# A minibinder against a Deinococcus cupin domain-containing protein

The target was a cupin domain-containing protein from Deinococcus.

Target sequence: MSIKTELSPVHLLELAAQASELPWQHVASHGADHRVRLSVTHGAGVWHHHPNTSETFVVLEGTLHLEFEAGPAVTLKAGDLLCVPQGVVHRSRSEERCVSLSVETLAPEVVLEPHLETHLEDNI

Starting binder sequence: DLEKEVSKFIFSPRNQKQADKFLEKAKKGEFTEIDFKMLLFVVSQAENYDDKSFAKVSRLMKKVLN

Predicted starting complex, target first:
């Protein structure tokens, strides 16, 4: 008898609809060298970069604004995709509830950029 | 108990250092809304990310906001 393989889809929008508190996230899939993270957010994230991975955003519902330290903001609507390269300082923002995916390495590192959150150098 | 719950997550050394700085601010009663966002984001990147543990950390961080 051969080894039987059974695969089941992840119903991303059904999972996202169950988010009761924001921000909410769930690691929806693990590949051999990447993971897919599902997020439900409202408001602004933090300024940061990832020294060890790119981060590909895919918007499923709503509108996501990706803001960059060095460059114009990019607006993603449902169905849009953007890869943020390794090392690029950014943050996300949404005026209303937004459902998105992030595709990234299995163990992403984060470098926070707290100086971009304030106009004073009182924290890192 | 915030420190206890955050210690359950596995971070890279860089992410661990960042989390520790925010936990020290929480111990000192100096934990702001931006600190909340930054620590929660670091926790969201953990190798052993777990939905229930993440939600618990979020609730505990709200209790220490000043």
């Amino acid at each position: 008898m051969s080894i039987k393989t059974e695969l089941s889809p992840v119903h991303l929008l059904e999972l996202a609809a169950q988010a009761s508190e924001l921000p909410w996230q769930h690691v929806a899939s693990h590949g051999a060298d990447h993971r897919v993270r599902l997020s439900v957010t409202h408001g602004a994230g933090v300024w940061h970069h990832h020294p060890n991975t790119s981060e590909t955003f895919v918007v499923l519902e709503g509108t996501l604004h990706l803001e960059f330290e060095a460059g114009p903001a990019v607006t993603l609507k449902a169905g849009d995709l953007l890869c943020v390269p390794q090392g690029v300082v950014h943050r996300s923002r949404s005026e209303e509830r937004c459902v998105s995916l992030s595709v990234e390495t299995l163990a992403p590192e984060v470098v926070l950029e707290p100086h971009l959150e304030t106009h004073l150098e009182d924290n890192i | 108990d915030l420190e206890k719950e955050v210690s359950k997550f596995i971070f890279s050394p860089r992410n661990q250092k960042q989390a520790d700085k925010f936990l020290e601010k929480a111990k000192k009663g100096e934990f702001t809304e931006i600190d909340f966002k930054m620590l929660l984001f670091v926790v969201s990147q953990a190798e052993n990310y777990d939905d229930k543990s993440f939600a618990k950390v979020s609730r505990l961080m709200k209790k220490v906001l000043n």

All structures and binding effects described here were predicted by computation, and none was measured.

## Helix 3, helix 4 and the loop between them

Round 1 introduced E47P/D51A, which was predicted to bind more tightly than the starting design. Proline kept the glutamate's packing against target A107. Alanine gave up the aspartate's hydrogen bond and packing with target H26 and only grazed target Q25. These contacts did not explain the gain, although proline may have stiffened the loop. The pair was carried forward as the parent.

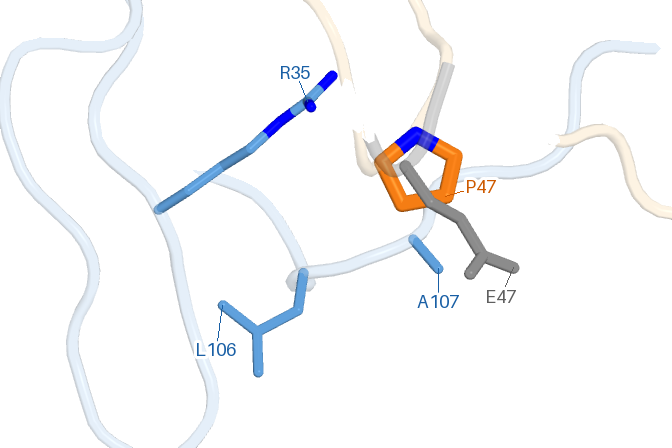
E47P near target R35, L106 and A107, with the old side chain in gray, the new one in orange and target residues in blue. Here and below, any dashes link polar atoms that lie close in one sampled model; some don't hold up in repeat predictions, and the text doesn't count them.

In round 2, the modelled Q45G variant bound more favorably than the parent. The glutamine had packed against target V110 and made a backbone hydrogen bond to target R35, whereas glycine only brushed target R35, A107 and P108. The backbone hydrogen bond of binder S44 switched from target Q25 to R35, and binder M38 reached target E117. Removing the side chain may have let helix 3 settle differently. This variant became the parent.

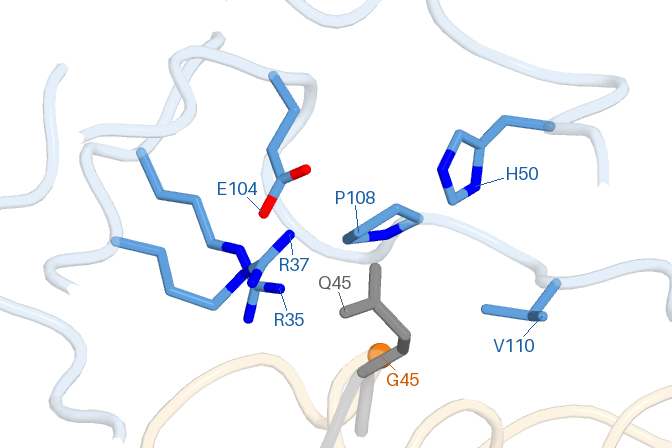
Q45G among target residues including R35, P108 and V110.

Round 3 tested F54K, and predicted affinity fell far below the parent's. The phenylalanine in helix 4 had packed against target Q25. Lysine instead hydrogen-bonded to the backbone of target P23, while binder S44 lost its bond to target R35. A flexible, charged side chain was probably a poor replacement for a broad aromatic face, and the parent was retained.

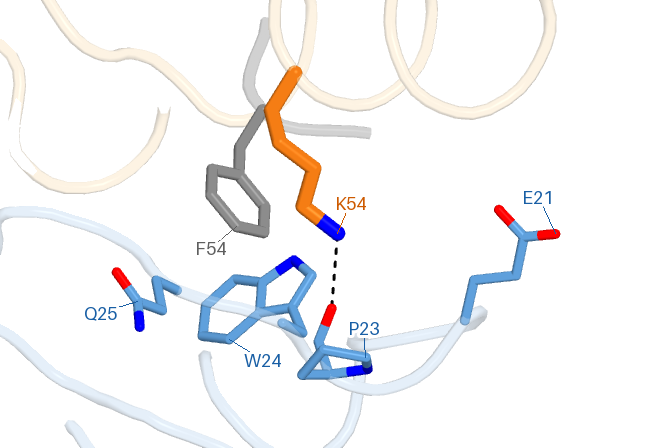
F54K beside target E21, P23, W24 and Q25.

Round 4 brought F41V/D50S, likely a better binder than the parent. The phenylalanine had lain against target G45, V46 and H48, and the smaller valine packed against target H48 and V110. Serine, like the aspartate before it, barely met target Q25 and H26. Valine may have fitted more easily, or removing a negative charge may have suited this acidic target, but the effects could not be separated. Both substitutions entered the parent.

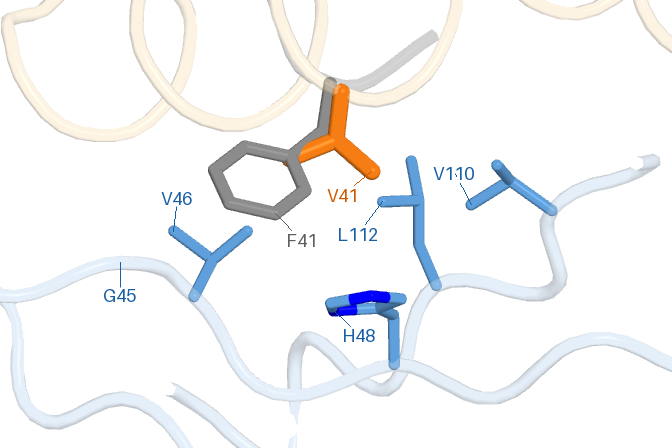
F41V with target G45, V46, H48, V110 and L112.

The M38L/A46M variant of round 5 was expected to bind less tightly than the parent. M38 had spanned target V46, L112, P114 and E117, while the shorter, branched leucine reached only V46 and L112. Binder position 46 kept its backbone hydrogen bond to target R35 and gained nothing from its larger side chain. Lost reach at position 38 was a plausible cause, and the pair was dropped.

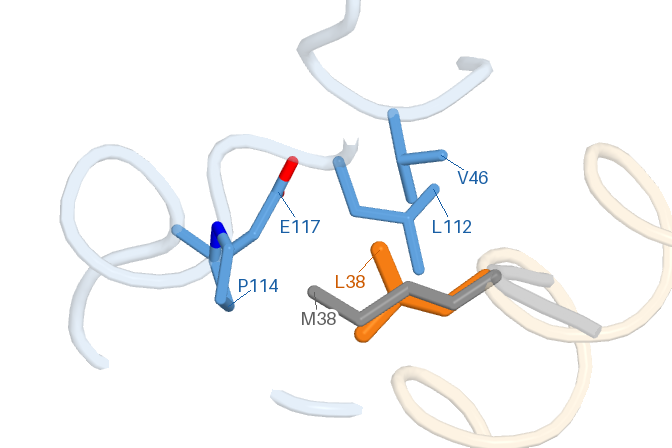
M38L facing target V46, L112, P114 and E117.

In round 6, K37P/F54Y was predicted to bind less favorably than the parent. Proline still touched target V46 but lost the lysine's hydrogen bond to the backbone of target A44, and it may also have strained helix 3. Tyrosine preserved the phenylalanine's packing on target P23, W24 and Q25. That made K37P the likelier culprit, though neither substitution was tested alone or kept.

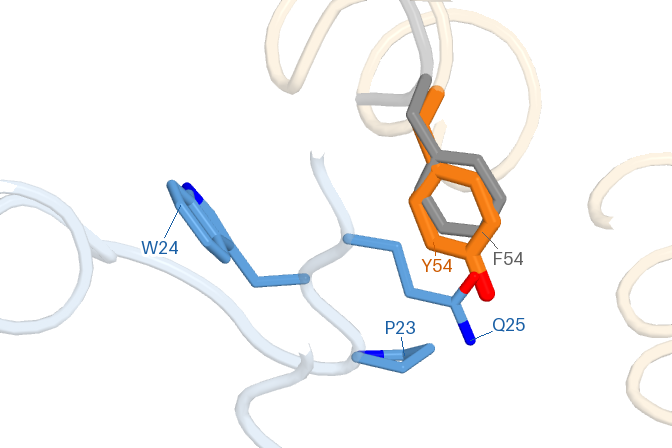
F54Y against target P23, W24 and Q25.

With Y49R in round 7, computed affinity was sharply lowered relative to the parent. The tyrosine had packed on target Q25 and V27 and hydrogen-bonded to Q25. Arginine retained only the backbone-to-backbone hydrogen bond with target V27. Losing the ring probably mattered, and a positive charge near target R35 and R37 may have added repulsion. The tyrosine stayed.

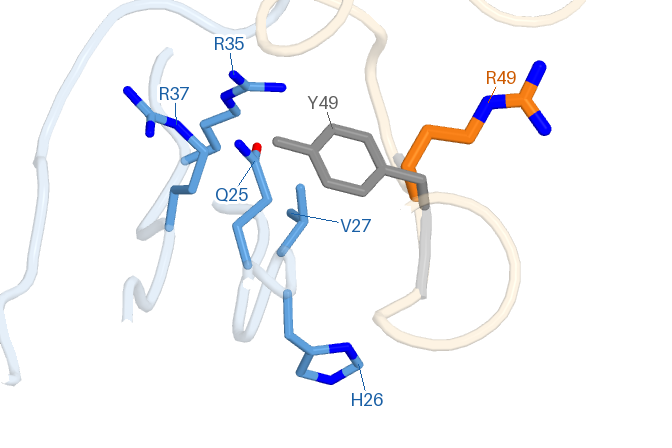
Y49R near target Q25, V27, R35 and R37.

Round 8 gave S44N/A55V, likely a poorer binder than the parent. Asparagine kept the serine's backbone bond to target R35, added a hydrogen bond to target Q25 and packed on target R37. Valine met target E21 and W24, where alanine had made no lasting contact. Elsewhere, binder V42 left target L112, so the added bulk may have displaced the binder. The pair was set aside.

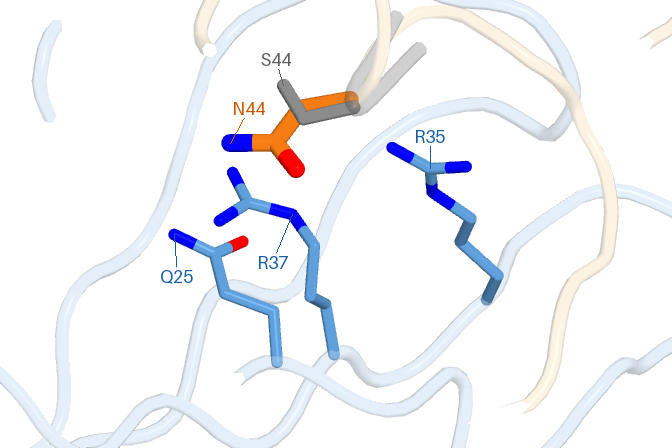
S44N beside target Q25, R35 and R37.

## The flanks of the interface and the loop at position 49

Round 9 made S12T/A46L, which was predicted to hold the target less tightly than the parent. Threonine packed against target E109 but lost the serine's hydrogen bond to it. Leucine, like methionine earlier, offered only the existing backbone bond to target R35. Both variants with a larger residue at binder position 46 had fared worse, hinting at a preference for alanine, but each carried another substitution. The parent stood.

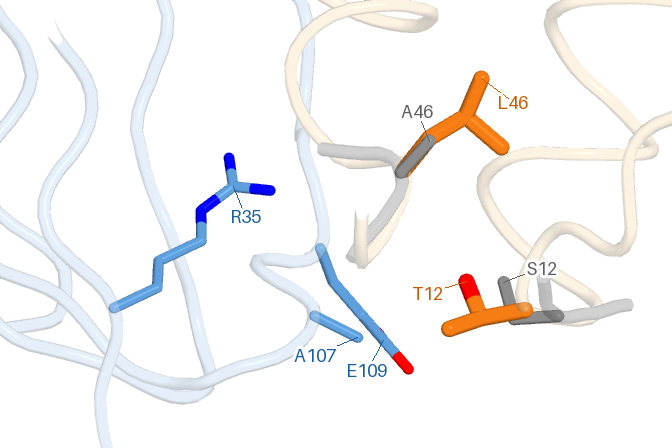
S12T and A46L with target R35, A107 and E109.

Modelled in complex with the target, round 10's F22I/T32Q bound about as favorably as the parent. Isoleucine barely reached target L112, on which the phenylalanine had packed, and neither residue at binder position 32 made a steady contact. The ring at position 22 therefore seemed dispensable, but the variant was not adopted.

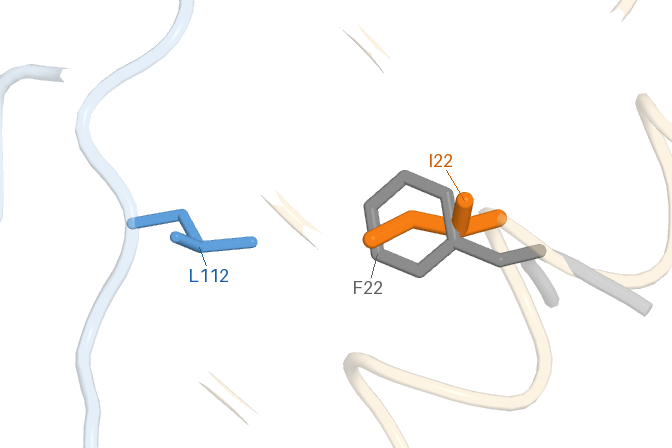
F22I next to target L112.

Round 11 combined F22Q/R59Q, and predicted affinity dropped below the parent's. Glutamine at position 22 lost touch with target L112, and glutamine at position 59 reduced a salt bridge with target E21 to a glancing contact. Either the loss of hydrophobic character or the loss of the charge pair could have been responsible. Neither substitution was kept.

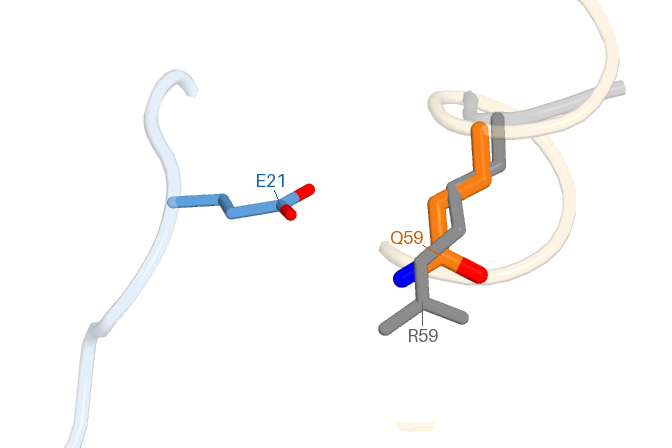
R59Q opposite target E21.

The Y49F variant of round 12 was likely on a par with the parent. Phenylalanine lost the hydrogen bond to target Q25, but kept the packing on Q25 and V27 and the backbone pairing with V27, and also touched target R37. Set beside Y49R, this suggested that the ring mattered more than the hydroxyl. The parent was unchanged.

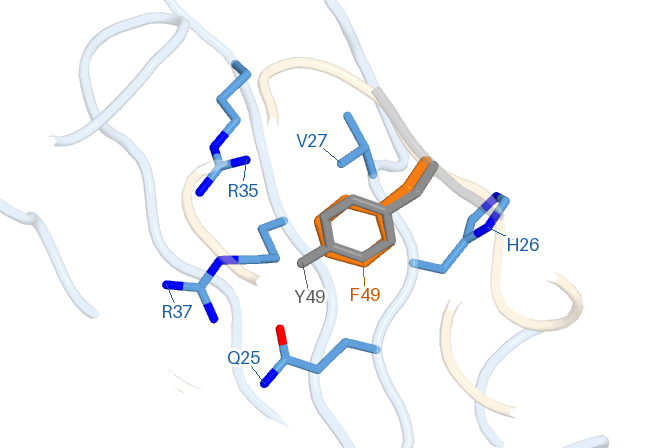
Y49F among target Q25, V27, R35 and R37.

In round 13, I34Q/N48Y was expected to bind more weakly than the parent. The isoleucine had packed on target E117 and N123. Glutamine kept E117 and hydrogen-bonded to it, but lost N123. Tyrosine packed on target H30, as the asparagine had. The new hydrogen bond may have brought little, since polar groups must shed water to pair. The variant was discarded.

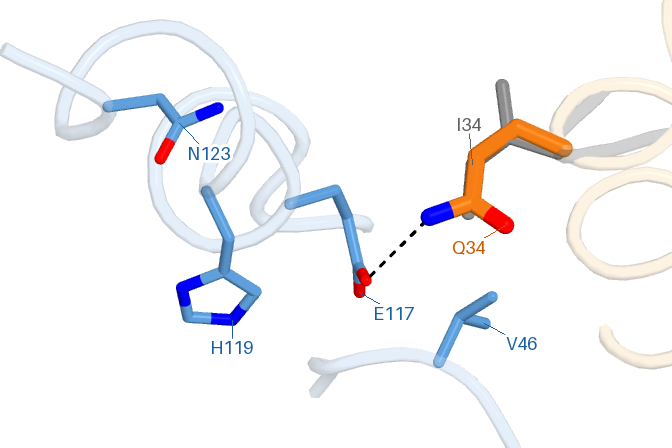
I34Q near target V46, E117, H119 and N123.

In round 14, the modelled binding of F11K/E33G was less favorable than the parent's. The phenylalanine had rested on target A107, P108 and E109, whereas lysine found no steady partner. Binder position 33 had no lasting target contact before or after, though glycine could have loosened helix 3. The lost ring was an uncertain explanation, because F11 had also left target A107 and P108 in rounds 10 and 12 without predicted cost. The pair was not retained.

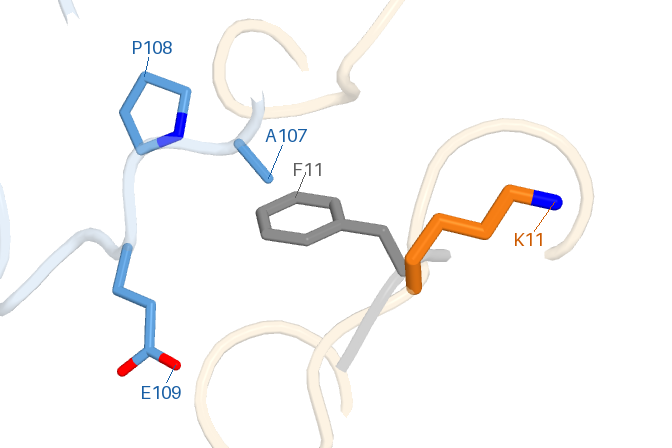
F11K by target A107, P108 and E109.

Round 15 paired F22I/L40Q, and computed affinity was lower than the parent's. Isoleucine again only skimmed target L112, while glutamine kept the leucine's contact with target P23. Since F22I had been tolerated in round 10, suspicion fell on L40Q, perhaps because a polar amide suited the nonpolar proline ring poorly. The parent remained in place.

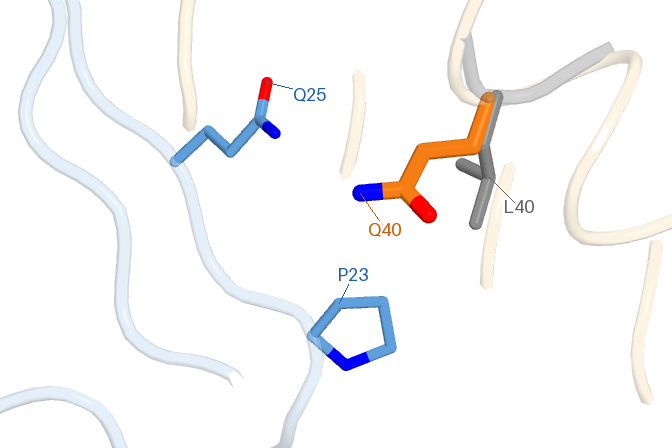
L40Q beside target P23 and Q25.

Round 16 introduced S50I, likely a weaker binder than the parent. The serine had just brushed target Q25 and H26, and isoleucine made no steady contact. Binder R59 also lost its salt bridge with target E21. The local contacts explained little, but a bulky, branched residue may have disturbed the turn into helix 4. The serine was kept.

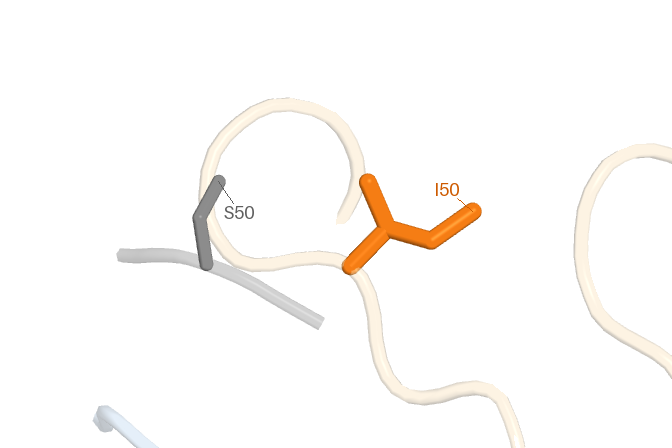
S50I, with the old binder laid onto the new pose and no target residue close enough to be drawn.

## The whole interface

The best design came from round 4 and carried F41V/Q45G/E47P/D50S/D51A. It was predicted to bind far better than the starting design, with a confidently modelled interface.

Final binder sequence: DLEKEVSKFIFSPRNQKQADKFLEKAKKGEFTEIDFKMLLVVVSGAPNYSAKSFAKVSRLMKKVLN

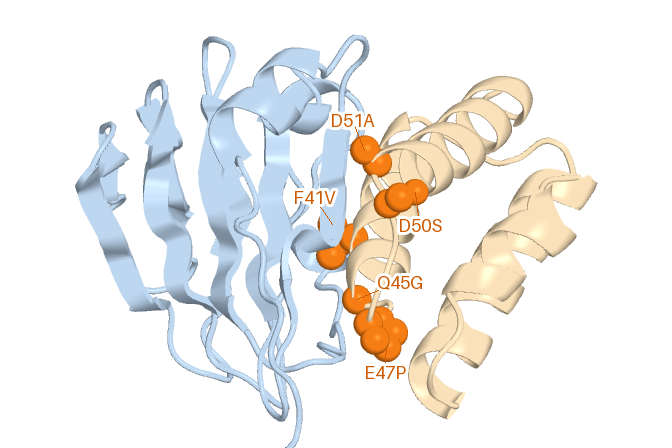
The final complex, with the target in pale blue, the binder in pale orange and side chains that differ from the start as orange spheres.

The predictions favored aromatic rings at binder position 49, against target Q25 and V27, and position 54, against target P23, W24 and Q25. Positively charged replacements at these sites caused the largest predicted losses. The modelled binder also used its backbone, at positions 44 and 46 to bond with target R35 and at position 49 to pair with target V27. Around these anchors, the predictions favored glycine at 45 and serine over isoleucine at 50.

Evidence from paired substitutions was less certain. It favored compact residues at binder positions 44, 46, 51 and 55, and proline at 47. Along helix 3 it favored nonpolar side chains: I34 on target E117 and N123, the long M38 across target V46, L112 and P114, L40 on target P23, and V41 on target H48 and V110. At the edges it supported keeping F11 and a hydrophobic residue at 22, along with S12, K37 and R59 as polar partners for target E109, the A44 backbone and E21, respectively. Overall, the predictions argued against proline at binder position 37, polar replacements for hydrophobic contacts, and extra bulk around the loop between helices 3 and 4, even when it created new contacts.